Shaping a minibinder against a hemerythrin domain protein

The surface this binder covers is mostly helical, with exposed aromatic and aliphatic side chains bordered by charged residues and short loops. It belongs to a hemerythrin domain-containing protein from Sulfuritalea sp., and the binder is an 84-residue miniprotein with two helices.

Target sequence: MDAQYRTGIDEIDAQHLEIEQVAKAVLDAVSAKDTWHSVHYLVVRLYELLRFHFAVEESLMRIISFPMSAEHKRVHDEILQTIEHMKVATLDPKGEAVGGRLAQEFSFLPHIVDHDRKLADFVVAFGGLTR

Starting binder: SEEEELEEEYEELQEKKKNLEIKYERVKTEYNEAKKKYKENKGNEDYEYAIKLYKVELSIMRIFMEIFDNRLEEIEEELDEIRQ

This is the structural model for those sequences.
Amino acid sequence: MDAQYRTGIDEIDAQHLEIEQVAKAVLDAVSAKDTWHSVHYLVVRLYELLRFHFAVEESLMRIISFPMSAEHKRVHDEILQTIEHMKVATLDPKGEAVGGRLAQEFSFLPHIVDHDRKLADFVVAFGGLTR
Amino acid sequence: SEEEELEEEYEELQEKKKNLEIKYERVKTEYNEAKKKYKENKGNEDYEYAIKLYKVELSIMRIFMEIFDNRLEEIEEELDEIRQ
């Protein structure tokens, strides 16, 4: 993860790194034609990481009164819905269909980082940190 | 004036800090209660999730309280310099 996507909040930045690592592990497992159980397990883990991460961000947004909190939460809900569908899809033993869908769904990762960067910028302004 | 702007910022940060401290203590109480209930229902995923989230919330609030304290101290120093 590039420095331009760091929020400056260590806990959030650590969560982003772990999410990125697990997302890559999902794609690697699909590419290696690992068992559908292994792929499903990783997708479930990704879902749980994202759910917790979004709960943390939503708490932060409340703490700082982030003005775009409603839109940010709406994006969170859409991403979770997408990953929930992938949890179901990974019970399908047809690896190619699953792999193609997973690759398409992971296009949301840059979107997550872009929204979190906007939140990080607001956090700096809220705290009166470096400018 | 620069002094009036610094005094206004100082008062605003004190209010933000006070409000954050109140929220912090409330969340800390809820965190301690969640830990107690987890001991009574060991393995319950809902309490485990809540405890994990409360810890992160408390950690973030401590970061902001430290940020506010540092800026308040800076303003005090700047005001002292102006008022010499």

At the outset, the binder's second helix runs from target Arg51 and Phe52, past Val56, Ser59 and Leu60, to Phe126 and the residues around it, where the first helix also reaches in. Every structure and every shift in binding described here is computed, and none is measured. Each design alters the current lead and is compared with it.

1. What happens on changing isoleucine 63 to glutamine, in the binder's second helix? Result: This design is expected to be a far stronger binder, and it becomes the current lead. The isoleucine has no lasting contact with the target. Glutamine lies against target Ile9 and Asp10 and hydrogen-bonds to the backbone of Gly8 and Asp10. Its amide can both donate and accept hydrogen bonds, which probably suits this exposed stretch of main chain. Binder Lys23 also gains a bond to the backbone of target Ile63.

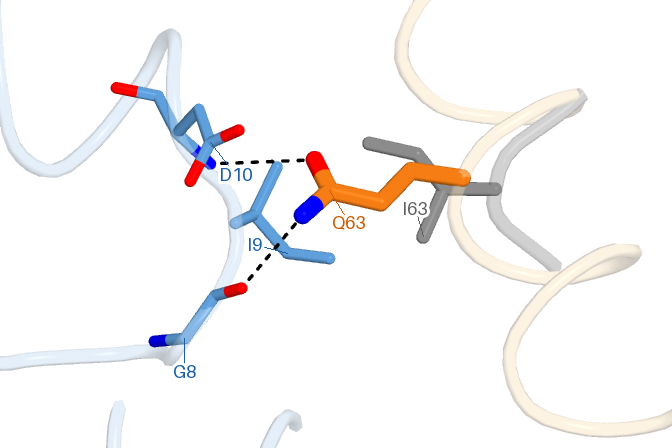
Isoleucine 63 to glutamine beside target Gly8, Ile9 and Asp10, with the old side chain gray, the new one orange and target residues blue. Here and below, any dashes link polar atoms that lie close in one sampled model; the discussion ignores those that don't recur across predictions.

2. What about leucine 53 to valine, earlier in the same helix? Result: A weaker binder is expected. Leucine spans target Phe52, Ala55 and Val56, whereas the shorter valine reaches only Phe52, probably leaving this nonpolar patch less well covered. Binder Ser59 and Gln63 gain hydrogen bonds to target Glu11, but Gln63 loses its bond to Gly8.

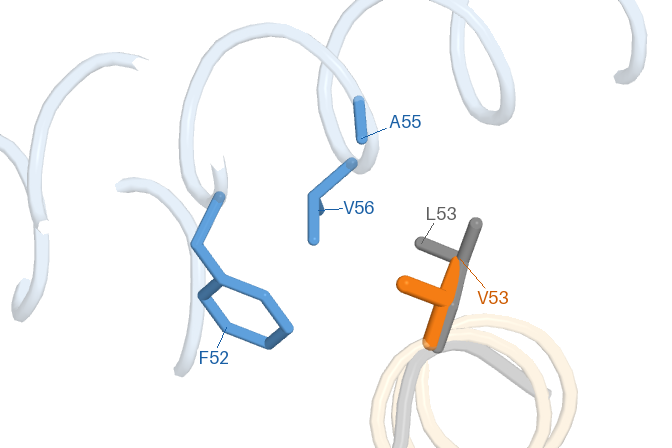
Leucine 53 to valine, with target Phe52, Ala55 and Val56.

3. How does the binder fare with glutamate 9 to glutamine and glutamine 63 to serine? Result: It is expected to be a far weaker binder. Position 9, in the first helix, makes no sustained target contact either way. Serine is polar but appears too short to reach the backbone that Gln63 holds, and those contacts all vanish. Binder Ile60 and Phe64 also leave target Ile9, and Phe64 leaves Phe126. The serine is the likelier cause, though the changes are not separated.

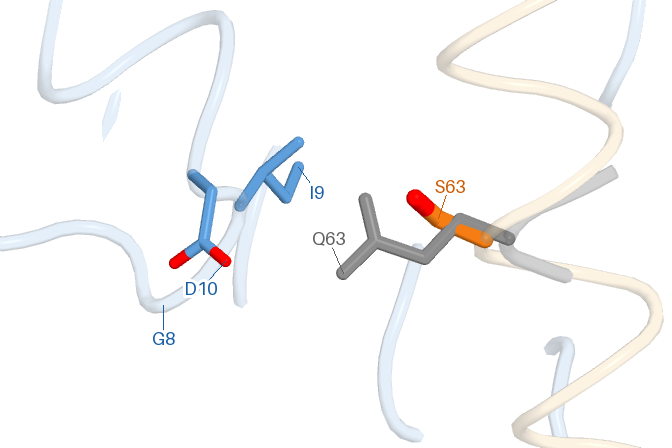
Glutamine 63 to serine, with target Gly8, Ile9 and Asp10.

4. What follows from arginine 71 to phenylalanine, farther along the second helix? Result: The expectation is a weaker binder. Arginine has no regular partner on the target, and the ring settles against target Gly127 and Gly128. A few other contacts appear, but binder Tyr49 loses target Arg51, Gln63 loses Ile9 and Phe64 loses Phe126. The new contact at the rim may come at the expense of the fit elsewhere.

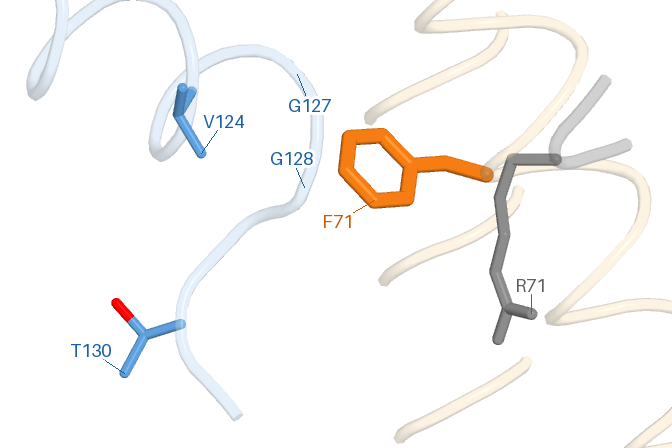
Arginine 71 to phenylalanine, with target Val124, Gly127, Gly128 and Thr130.

5. And leucine 53 to tryptophan? Result: This design is expected to be a weaker binder. Tryptophan keeps leucine's partners, target Phe52, Ala55 and Val56, and extends to Ser59. Meanwhile binder Tyr49, Glu57 and Met61 lose close contact with target Arg51, Ser59 and Ile63, respectively, as though the bulky ring props the helix away. Taken with the valine, this suggests a site sized for leucine.

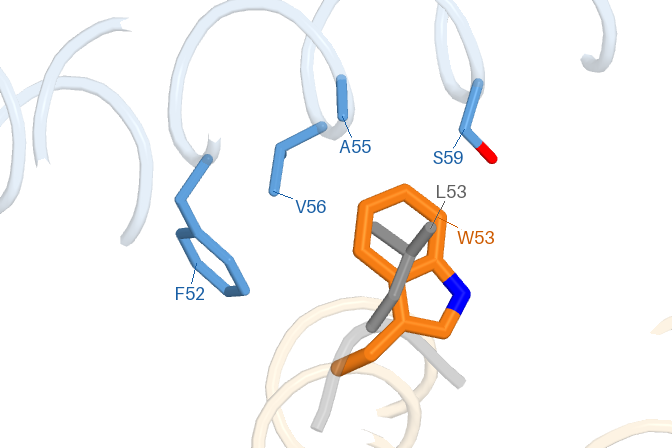
Leucine 53 to tryptophan, with target Phe52, Ala55, Val56 and Ser59.

6. What is the effect of phenylalanine 68 to tyrosine, in the second helix? Result: A weaker binder is the prediction. Both rings rest against target Phe126 and Gly127, so the contacts do not explain the difference. The added hydroxyl may pay for shedding water without finding a partner.

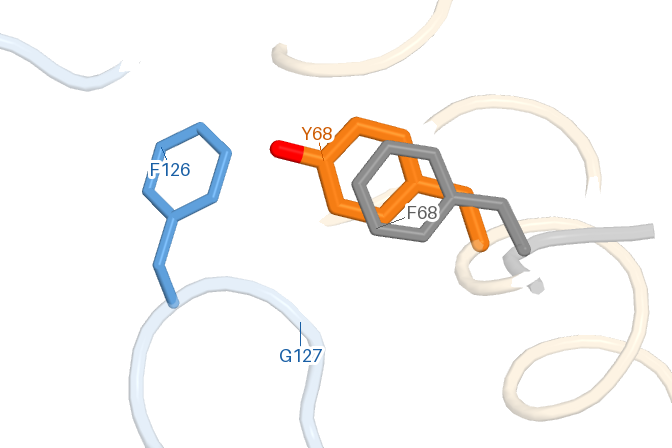
Phenylalanine 68 to tyrosine, with target Phe126 and Gly127.

7. What does glutamine 63 to arginine do? Result: The design is expected to be a weaker binder. Arginine forms a salt bridge with target Glu11 but gives up the backbone bonds to Gly8 and Asp10 and the close fit against Ile9 and Asp10. An exposed charge pair, competing with water, seems a poor trade for those.

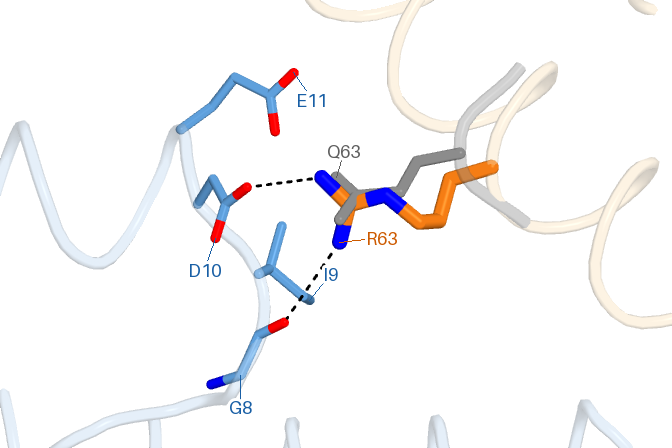
Glutamine 63 to arginine, with target Gly8, Ile9, Asp10 and Glu11.

8. How about valine 56 to histidine, in the middle of the second helix? Result: Here the binder is expected to be weaker. Histidine touches the same target residues as valine: Glu11, Phe52 and Val56. Binder Ser59 and Gln63 gain bonds to Glu11, while Gln63 loses its bond to Gly8. These shifts offer no clear explanation, though a larger, polar ring may sit less comfortably against the two nonpolar side chains.

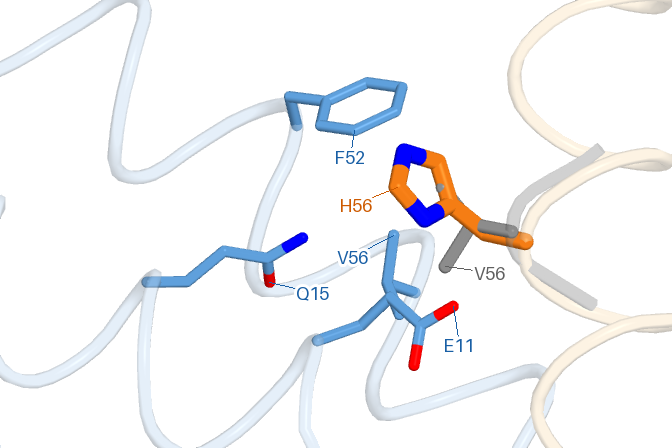
Valine 56 to histidine, with target Glu11, Gln15, Phe52 and Val56.

9. What comes of glutamate 57 to arginine with glutamine 63 to methionine, both in the second helix? Result: The pair is expected to make a weaker binder. Arginine keeps glutamate's hydrogen bond to target Ser59 but brings a positive charge near target Arg62. Methionine still touches target Ile9, yet has no amide to bond with the backbone of Gly8 and Asp10. Either change, or both, could be responsible.

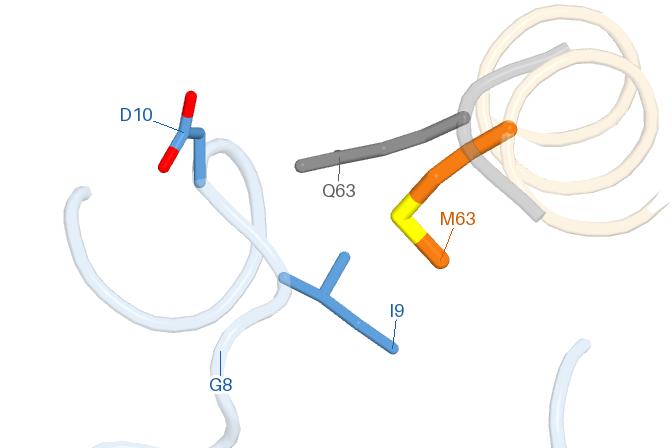
Glutamine 63 to methionine, with target Gly8, Ile9 and Asp10.

10. What if the changes are lysine 52 to arginine and glutamate 57 to valine, again in the second helix? Result: Binding is expected to be about the same, and the current lead stays. Arginine leans on target Phe52 just as lysine does. Valine gives up the bond to target Ser59 and only grazes it and the nearby Val56, Leu60 and Ile63. Binder Lys23 and Ile60 gain contacts while Phe64 and Ile67 lose some. The bond to Ser59 thus looks dispensable, unless the gains mask its loss.

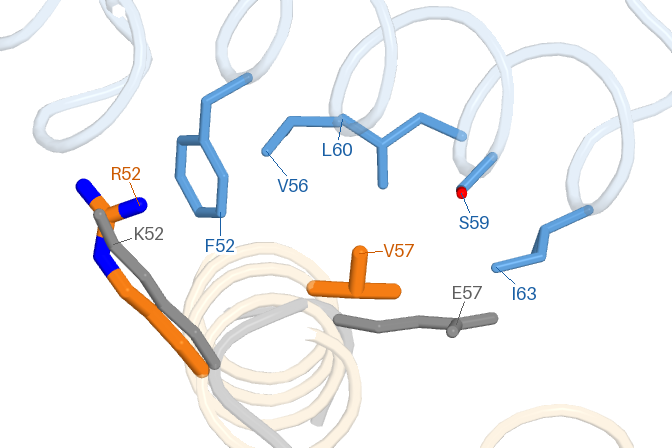
Glutamate 57 to valine and lysine 52 to arginine, with target Phe52, Val56, Ser59, Leu60 and Ile63.

11. What happens with tyrosine 49 to phenylalanine and glutamate 73 to lysine, toward opposite ends of the second helix? Result: This design is expected to be a stronger binder, and both changes pass into the current lead. Phenylalanine retains tyrosine's contacts with target Arg51 and Phe52 and adds Ala55, perhaps nestling closer without the hydroxyl. Binder Gln63 loses its bond to Gly8. Neither residue at position 73 stays in touch with the target, so the ring is the more visible explanation, but an effect of the charge reversal cannot be excluded.

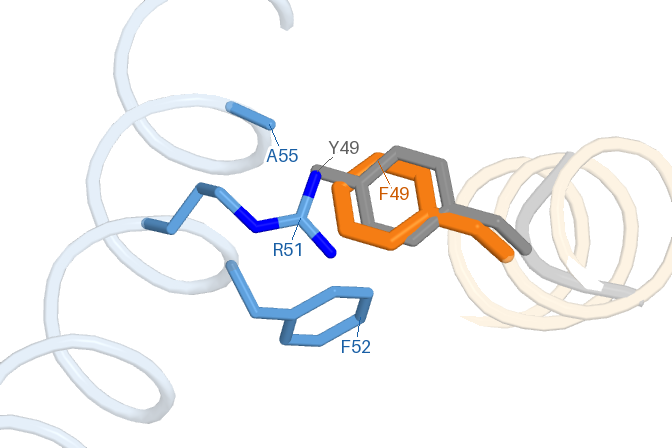
Tyrosine 49 to phenylalanine, with target Arg51, Phe52 and Ala55.

12. What about leucine 20 to arginine, in the first helix, with glutamate 57 to glutamine? Result: Together they are expected to give a weaker binder. Leucine just brushes target Ile63, and arginine instead brushes Gly127. Glutamine preserves the bond to target Ser59. Binder Ile60 gains contact with Glu11 and Gln63 regains Gly8, but Lys16 loses its hold on target Phe126, backbone bond included, and Met61 loses Ile63. Arginine may disturb the first helix, though neither change is tested alone.

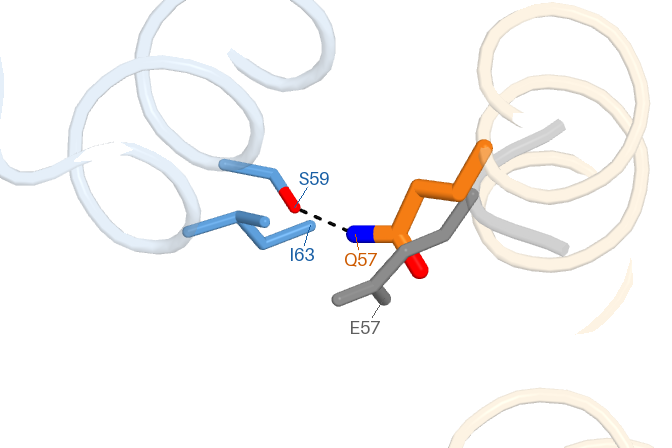
Glutamate 57 to glutamine, with target Ser59 and Ile63.

13. How does isoleucine 67 to methionine, in the second helix, turn out? Result: A stronger binder is expected, and this becomes the current lead. Isoleucine touches target Gly127 and Leu129. Methionine keeps only Gly127, but binder Phe64 now reaches that glycine too. The flexible, unbranched side chain may let the helix settle closer there, and methionine also favors helical structure more than isoleucine does.

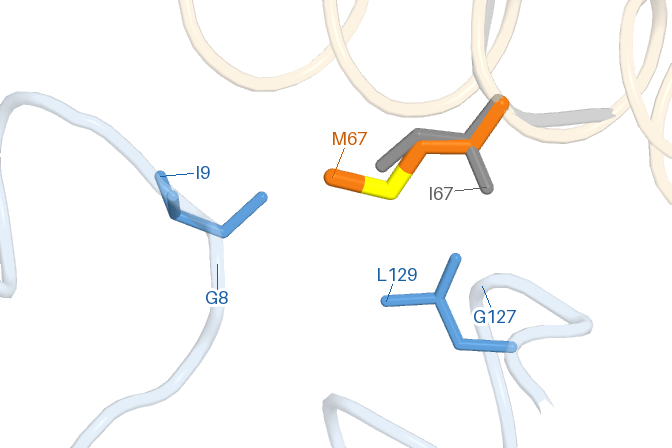
Isoleucine 67 to methionine, with target Gly8, Ile9, Gly127 and Leu129.

14. What follows from lysine 16 to arginine, in the first helix, with aspartate 46 to glutamate, in the second? Result: The binder is expected to be about as strong as the current lead, which is kept. Arginine, like lysine, lies along target Phe126 and bonds to its backbone. Neither acid at position 46 engages the target consistently. Binder Arg71 gains contact with target Gly128, while binder Ser59 and Gln63 lose the bonds to Glu11 that they have in the current lead.

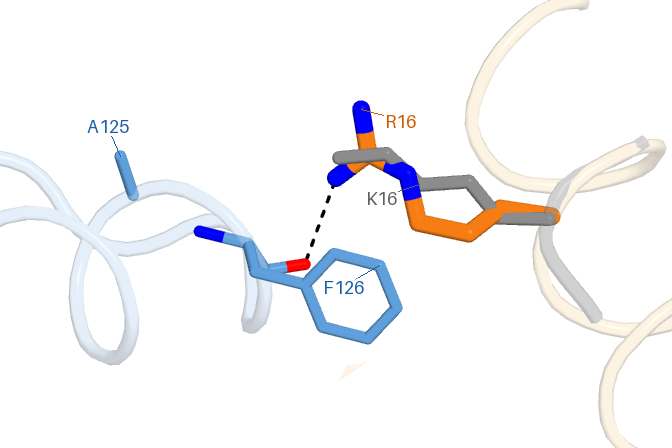
Lysine 16 to arginine, with target Ala125 and Phe126.

15. And lysine 16 to arginine alone? Result: No real change in binding is expected, so lysine remains. The hold on target Phe126 persists, suggesting that either long, basic side chain serves and that the change at position 46 matters little. The bonds to target Glu11 disappear again, as does the one from binder Lys23 to target Ile63, with no evident cost.

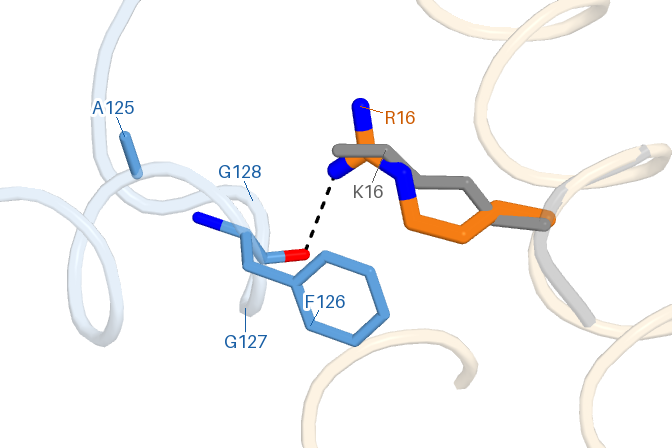
Lysine 16 to arginine, with target Ala125, Phe126, Gly127 and Gly128.

16. What is the outcome of phenylalanine 49 to tyrosine with glutamate 57 to proline? Result: This is expected to be a far weaker binder. Tyrosine keeps target Arg51 and Phe52 but loses Ala55. Proline touches target Ser59 without bonding to it. Binder Leu53, Gln63 and Phe64 also lose target Val56, Glu11 and Ile63, respectively. Proline lacks the backbone hydrogen that a helix needs and may bend it here, although the tyrosine could share the blame.

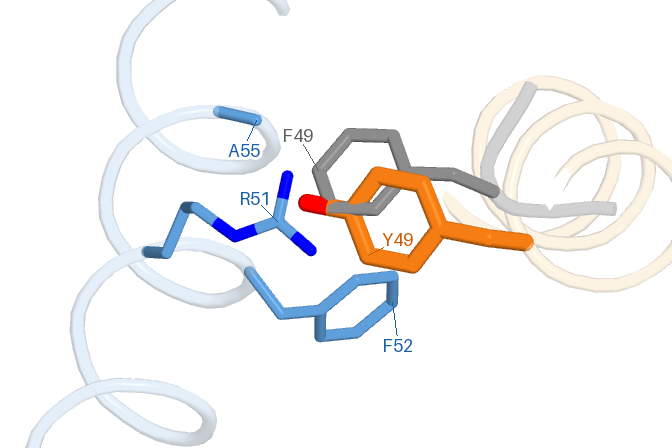
Phenylalanine 49 to tyrosine, with target Arg51, Phe52 and Ala55.

17. What does isoleucine 60 to arginine do, in the middle of the second helix? Result: The design is expected to be a weaker binder. Isoleucine rests against target Ile9, whereas arginine shifts to target Leu60. Binder Met67 gains Leu129, but binder Val56 loses Glu11 and Phe52, and binder Ser59 loses its bond to Glu11. A long, charged side chain probably fits poorly in this nonpolar stretch.

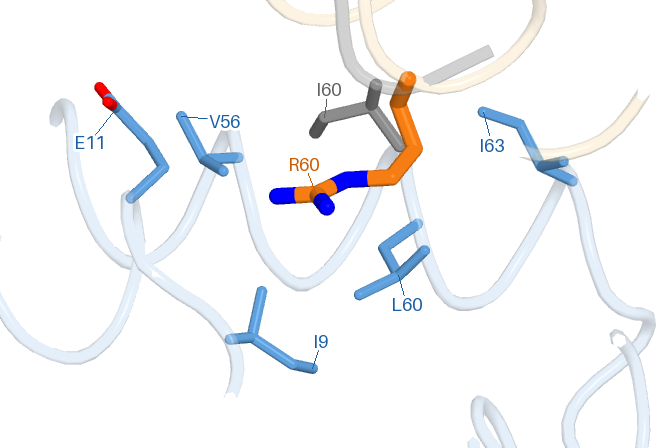
Isoleucine 60 to arginine, with target Ile9, Glu11, Val56, Leu60 and Ile63.

The best overall is design 13, which is expected to be a far stronger binder than the start and has a confidently predicted interface. It carries tyrosine 49 to phenylalanine, isoleucine 63 to glutamine, isoleucine 67 to methionine and glutamate 73 to lysine.

Final binder: SEEEELEEEYEELQEKKKNLEIKYERVKTEYNEAKKKYKENKGNEDYEFAIKLYKVELSIMRQFMEMFDNRLKEIEEELDEIRQ

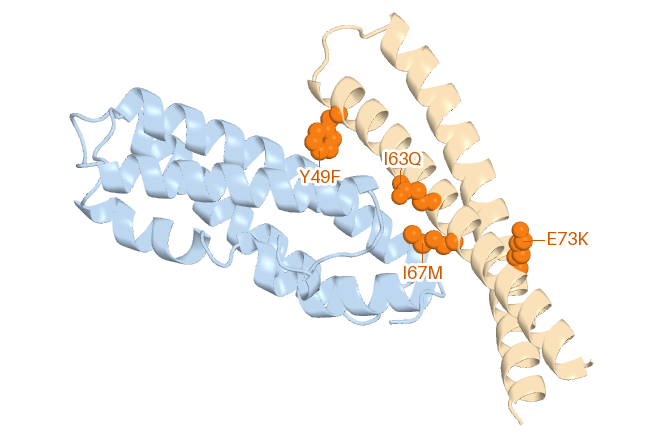
The whole final complex, with the target pale blue, the binder pale orange and side chains that differ from the start as orange spheres.

What does this target want from a binder? The predictions favor a closely fitted nonpolar face on the second helix. Around target Phe52, that means leucine at binder position 53, compact valine at 56 and probably phenylalanine at 49. Farther along, Ile60 meets target Ile9, and Phe64, never varied here, spans Ile9, Leu60, Ile63, Ile64, Val123, Phe126 and Gly127. Flexible methionine at 67 and phenylalanine at 68 cover the target's Phe126 and Gly127 region.

The polar contact the predictions favor most is glutamine at binder position 63, whose amide reaches the backbone around target Asp10. Lysine or arginine at 16 serves against target Phe126, and positions 52 and 57 appear to allow some latitude. The predictions argue against shrinking or enlarging Leu53, replacing Gln63, adding polarity at 56, 60 or 68, placing an aromatic ring at 71 and, most likely, putting proline in the binding helix.